The target is a DUF1854 domain-containing protein from Verrucomicrobiota.

Target sequence: MDQTISLYRDAWGQLMMEQEGKHSHVFLKPCFPWSEPERHLSLRDKEGVELAVVENLNDLDEESREAANAELKQARFCFEITGIESVERDFELRVWKVRTSEGPRRFLTHLDTWPLKLPGGVLILRDLAGDLYRVSDPDKLDKKSGKLFWAFRD

Starting nanobody, numbered sequentially along the chain: QVQLQESGGGLVQAGGSLRLSCAASRSISSFSSMNWYRQPPGMQRELVATIFSGGVTYYADSVKGRFTISRDRARNTVYLQMNSLKPEDTGVYYCNAYEVNRPAPDWNSYWGQGTQVTVSS

Modelled complex:
Amino acid sequence: MDQTISLYRDAWGQLMMEQEGKHSHVFLKPCFPWSEPERHLSLRDKEGVELAVVENLNDLDEESREAANAELKQARFCFEITGIESVERDFELRVWKVRTSEGPRRFLTHLDTWPLKLPGGVLILRDLAGDLYRVSDPDKLDKKSGKLFWAFRD
Amino acid sequence: QVQLQESGGGLVQAGGSLRLSCAASRSISSFSSMNWYRQPPGMQRELVATIFSGGVTYYADSVKGRFTISRDRARNTVYLQMNSLKPEDTGVYYCNAYEVNRPAPDWNSYWGQGTQVTVSS
């Protein structure tokens, strides 16, 4: 019998792997996220040690594939900024307080961090934790938000 | 090279209190900020509290008035006092420190392994 991997999310939402009766908390890392996002995915423990490799998401049973896809969606999640309440500087860091489609959030960026411009005028910020924030249309921000964001639109 | 070790997590009933500790292997005065993040079940991690090197603090709106971040420089330890806990506070709590290099835009991020906090109703 070949190696069998089952994936599921526990009651706490953590990605778990069951293999030969052992249950482990795992992190899913695509080896080629840009060219082959659904192939060659590493399952690693919290120390980064590779426990298994999924050669193709489609090789997993449906429940395992759904758990893996939820993990990947969560890892690629991008918060939509709908308003900006404040942007404050403390030494070399900025503290952002924003409204998002998921509710209010606070995040930190480096003073030198600048938004990435995408086609269509979309702006992306990456915070110090690696989370992504999107302003889909800076021109639709309310007046206060637009003023606070004005310097970052270059 | 920098180790952060959380402790103090556990199971507590709603309305209860817990105090999380984060011991650093290096002087906490050398970091630009020390932070607590949490990841609730099935949700994105979120910044809960920040203490900057100068002592200024910030909190997520969902925890203001209930949580307090503090530090003990002599023990190289940062604390999160969590009062009036709610089931919504359930999650893995991570200690985090940022070290911002100059003049390069690179930054170093250090994370603890996390401690589980479970608030039962």

All structures and binding outcomes described here are computed predictions, not measurements.

S33Q in the binder, compared with the starting design, produces much looser predicted binding. S33 lies in CDR1 and only grazes target L93 and L108, and the glutamine mutant cannot be placed reliably on the target. A longer polar side chain may be hard to accommodate beside these two leucines.

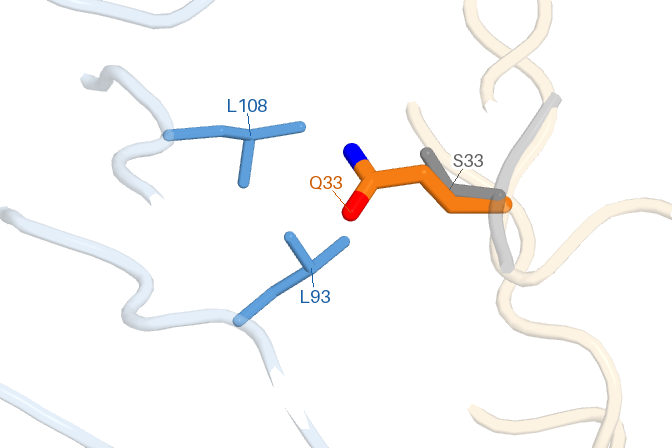
S33Q overlaid on the earlier pose near target L93 and L108, with the old side chain in gray, the new one in orange and target residues in blue. The close-ups each come from a single predicted structure, whose polar contacts are dashed; a bond that most other predictions lack is treated as absent in the text.

When Y98S is introduced into the current lead, still the starting design, predicted binding is greatly weakened. Y98 in CDR3 rests against target L108 and L128 and hydrogen-bonds to the backbone of target A129. The mutant has no dependable pose, probably because serine is too short to cover this hydrophobic patch.

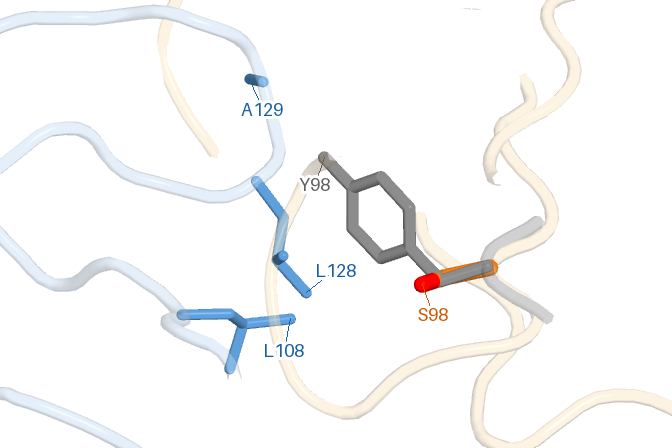
Y98S overlaid on the earlier pose, with target L108, L128 and A129.

In the S33Q/N35T/P103G mutant, modelled recognition of the target is poorer. In the current lead, CDR1 residues S33 and N35 both brush target L108, while P103 in CDR3 makes no persistent contact. The mutant's binding mode is uncertain. S33Q is unfavorable alone and may account for the loss, but the effects of the other two mutations cannot be separated.

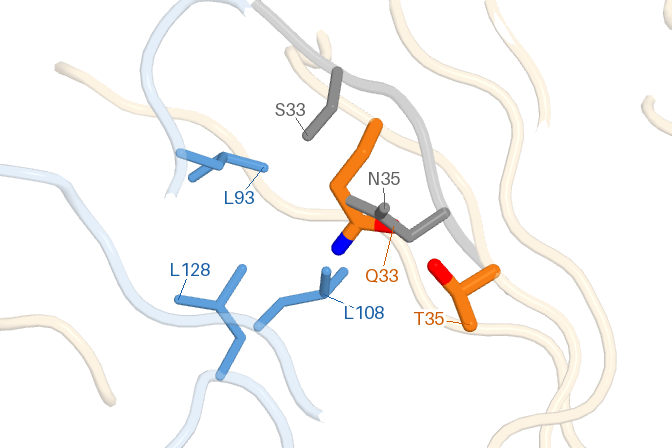
S33Q and N35T, with target L93, L108 and L128.

The model indicates that F52R, V100H and A104Q together weaken the interface. F52 in CDR2 lies against target D90, L93 and V95. In CDR3, V100 meets target E92 and H110, and A104 skims the same histidine. No reliable pose emerges for the mutant. Exchanging three nonpolar side chains for polar or charged ones plausibly costs packing, even with acidic target residues nearby.

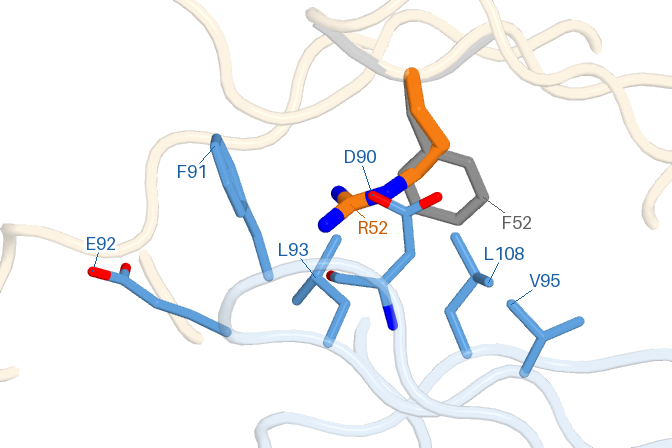
F52R overlaid on the earlier pose, with target residues including D90, L93 and V95.

Y98M, compared with the current lead, produces roughly equivalent predicted binding. Methionine gives up the hydrogen bond to the backbone of target A129, but packs against that residue and keeps the contacts with target L108 and L128. Binder S32 also gains contact with target L93, and binder W107 with target D112 and T113. The hydrogen bond thus appears replaceable when a long nonpolar side chain covers the patch. The mutation is not carried forward.

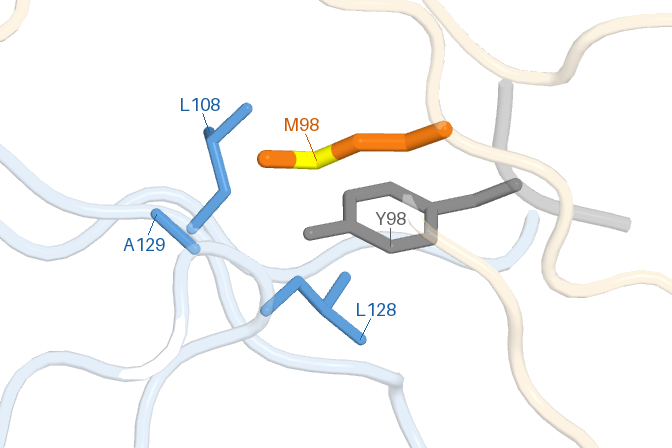
Y98M, with target L108, L128 and A129.

When R102W is introduced, predicted binding is sharply weakened. R102 in CDR3 lies along target E92 and forms a salt bridge with it. The mutant yields no trustworthy pose, so either the loss of the charge pair or the bulk of the indole ring could be responsible.

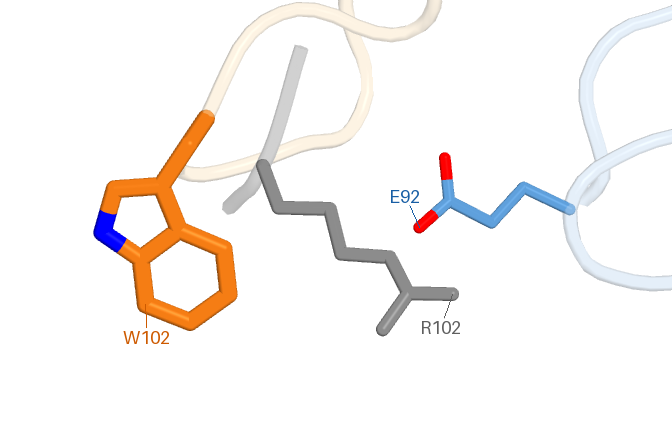
R102W overlaid on the earlier pose, with target E92.

In the S32G/F52I/Y98I mutant, computed recognition is far poorer. S32 in CDR1 makes only glancing contact with target E92 and L93, whereas binder F52 and Y98 each set an aromatic ring against the target. The new contacts cannot be assigned. Branched isoleucines may fit these sites poorly, and glycine may loosen CDR1, but no single cause is isolated.

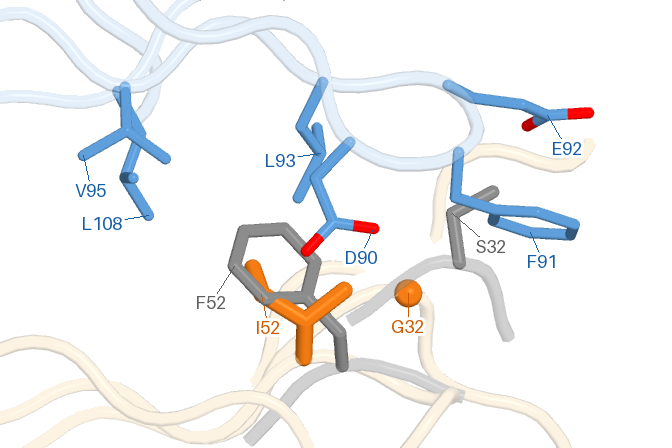
F52I and S32G, with target residues including D90, E92, L93 and V95.

According to the model, Y98G greatly weakens the interface. Glycine removes the whole side chain that reaches target L108, L128 and A129, and no well-defined complex results. As with serine, the likely cause is an uncovered hydrophobic patch, perhaps compounded by a more flexible backbone.

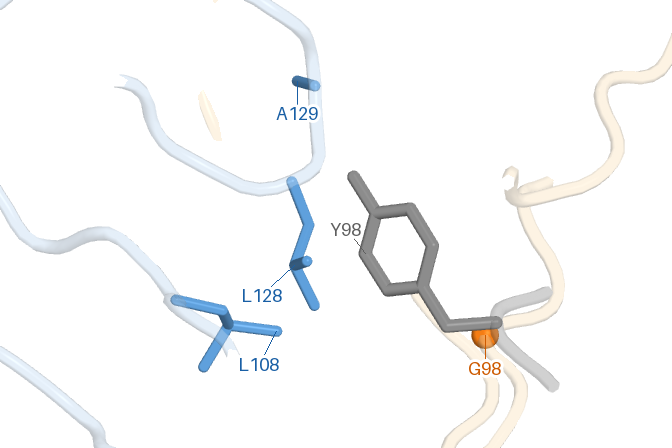
Y98G overlaid on the earlier pose, with target L108, L128 and A129.

Y59I with Y98R, compared with the current lead, produces much looser predicted binding. Y59 in CDR2 hydrogen-bonds to target R106 through its backbone, which isoleucine could in principle also do. Y98R puts a charge where tyrosine meets target L108 and L128, making it the likelier cause, although the mutant has no reliable pose to confirm this.

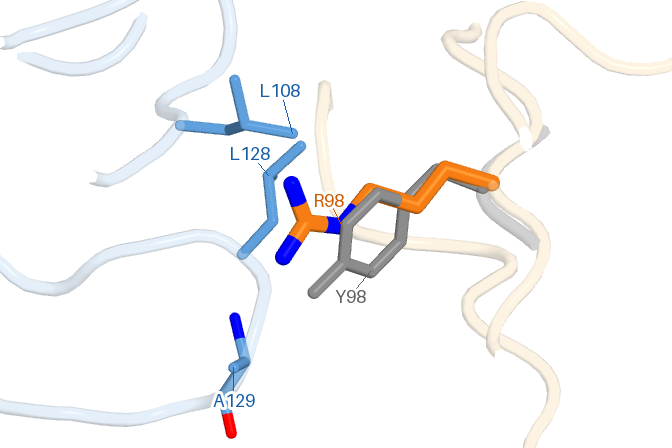
Y98R overlaid on the earlier pose, with target L108, L128 and A129.

When V100I is introduced into the current lead, predicted binding is improved. Isoleucine keeps valine's contacts with target E92 and H110 and also reaches target L93, while framework Q44 loses contact with target Q74. The extra carbon seems to extend the nonpolar packing while preserving the branched shape. This mutant becomes the current lead.

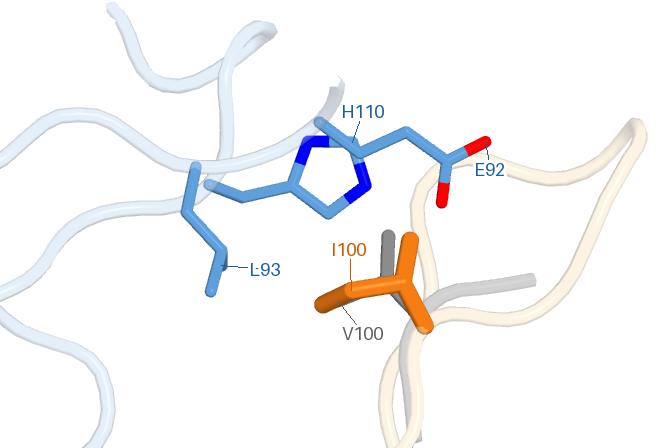
V100I, with target E92, L93 and H110.

In the F52V/W107F mutant, modelled recognition is better. V52 retains contact with target D90 but gives up target L93 and V95. In CDR3, F107 still lies against target L128, without the hydrogen bond that W107 makes to its backbone in the current lead. Elsewhere, binder Y58 gains a hydrogen bond to target D90, binder A104 gains contact with target D112, and binder R102 stops packing against target E92. The local losses do not explain the improvement, though smaller side chains may let neighboring residues settle closer. Both mutations are carried forward.

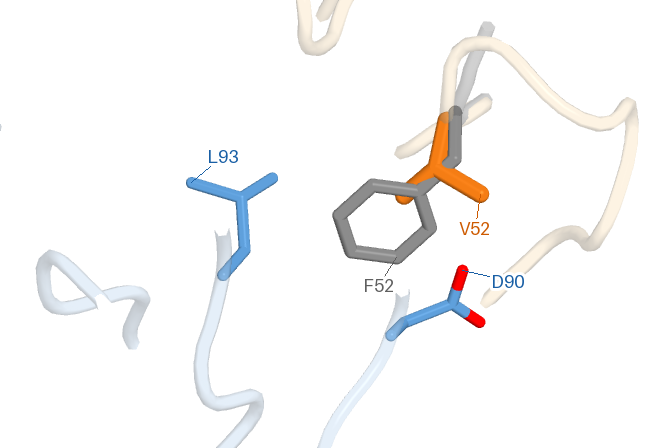
F52V, with the previous binder overlaid on the new pose beside target D90 and L93.

The model predicts that N35K severely weakens the interface. Binder N35 sits just within reach of target L108, and the lysine mutant cannot be positioned with confidence. A long, charged side chain is probably difficult to bury beside that leucine.

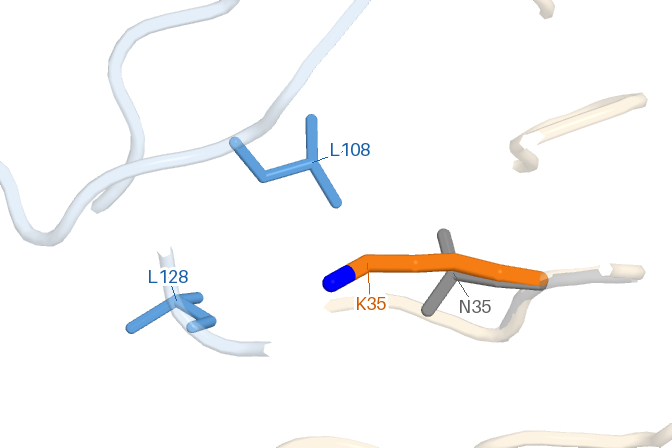
N35K overlaid on the earlier pose, with target L108 and L128.

Y98L, compared with the current lead, produces looser predicted binding. Leucine keeps the contact with target L128 but loses both target L108 and the hydrogen bond to target A129. Set against the earlier methionine mutant, this suggests that hydrophobicity alone is insufficient, and that the side chain must also span both target leucines.

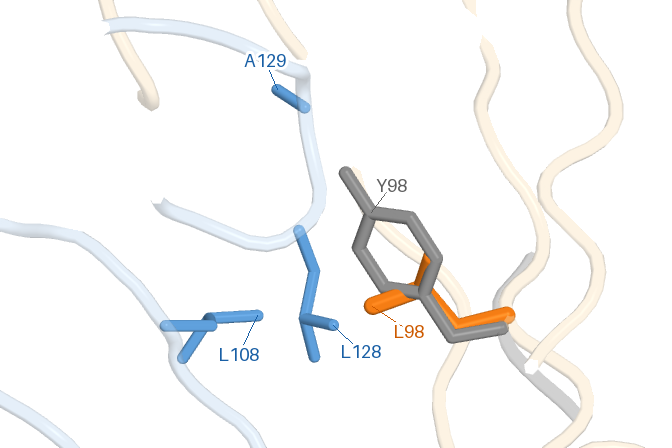
Y98L, with target L108, L128 and A129.

When S53K, V56S and F107Y are introduced together, predicted binding is improved. Y107 keeps the packing against target L128 and restores a hydrogen bond to its backbone. In CDR2, S56 hydrogen-bonds to target D90, which valine only grazes, while K53 makes no lasting contact in place of serine's slight one with target F91. Binder V52 gains target F91 and L93, and binder P105 loses target H110. The two new hydroxyl groups plausibly help by pairing with target oxygens, but neither is tested alone. All three mutations enter the current lead.

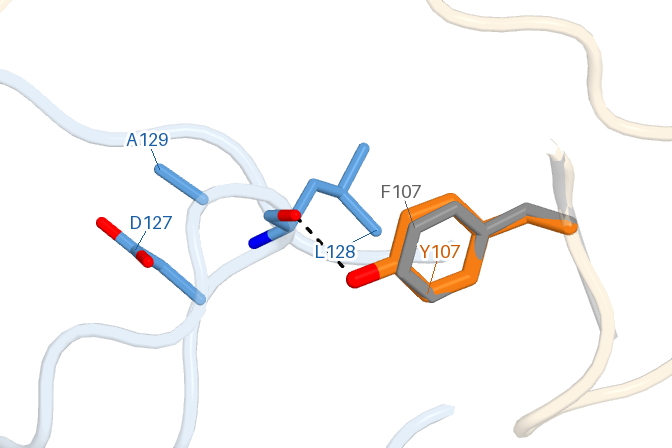
F107Y, with target D127, L128 and A129.

In the A104L/D106E/Y107E mutant, computed recognition is poorer. In the current lead, A104 fits against target H110 and D112 and hydrogen-bonds to the histidine through its backbone. Binder D106 brushes the same histidine, and Y107 engages target L128. None of the three replacements holds a steady contact. Binder Y98 also trades target L108 and its hydrogen bond to A129 for contact with target L93, which binder V52 loses. Added bulk at 104 and a charge at 107 may together displace this part of CDR3.

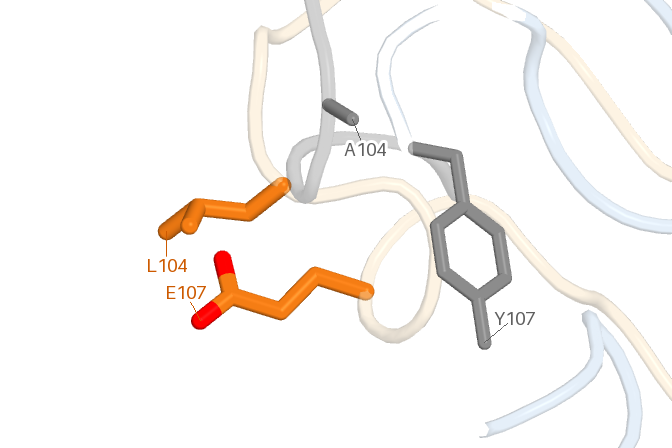
A104L and Y107E, with the previous binder overlaid on the new pose and no target residue close enough to be drawn.

The model indicates that Y98R alone greatly weakens the interface. The current lead's tyrosine still contacts target L108, L128 and A129, whereas the arginine mutant gives no credible pose. Arginine is long, but its charge is presumably ill suited to this nonpolar patch.

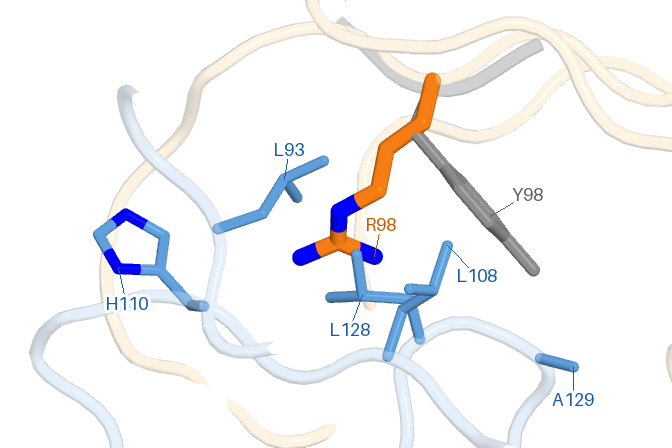
Y98R overlaid on the earlier pose, with target L93, L108, H110, L128 and A129.

The best design overall carries F52V, S53K, V56S, V100I and W107Y. It is predicted to bind far better than the starting nanobody, and its interface is modelled with confidence.

Final sequence: QVQLQESGGGLVQAGGSLRLSCAASRSISSFSSMNWYRQPPGMQRELVATIVKGGSTYYADSVKGRFTISRDRARNTVYLQMNSLKPEDTGVYYCNAYEINRPAPDYNSYWGQGTQVTVSS

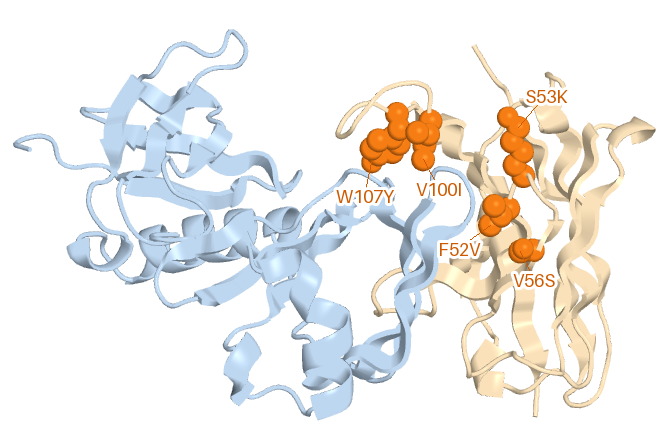
The final complex, with the target in pale blue, the binder in pale orange and side chains that differ from the start as orange spheres.

The predictions favor a binder that covers target L108, L128 and A129 with large, uncharged side chains. At binder position 98, tyrosine serves and methionine does about as well. At 107, the favored choice is an aromatic ring that can also donate a hydrogen bond to the target backbone. Along target D90 to L93, the predictions favor isoleucine at binder position 100, valine at 52 and serine at 56, although the choices at 52, 56 and 107 are supported only in combination with other mutations.

Several unchanged residues complete the modelled interface. Binder R45 and D61 form salt bridges with target D131 and K97, respectively, binder Y58 hydrogen-bonds to target E88 and D90, and binder Y37 and W111 rest against target A129. None of these is tested by mutation. Binder R102 and A104 hold target H110 through backbone hydrogen bonds, and the initial salt bridge to target E92 is absent from the final interface.

The predictions disfavor a small or charged residue at binder position 98 and, less strongly, leucine there. They also disfavor glutamine at 33 and lysine at 35, both close to target L108, as well as tryptophan at 102. Combined mutations that put polar or charged groups at 52, 100 and 104, or bulk at 104 with glutamates at 106 and 107, are likewise expected to weaken binding.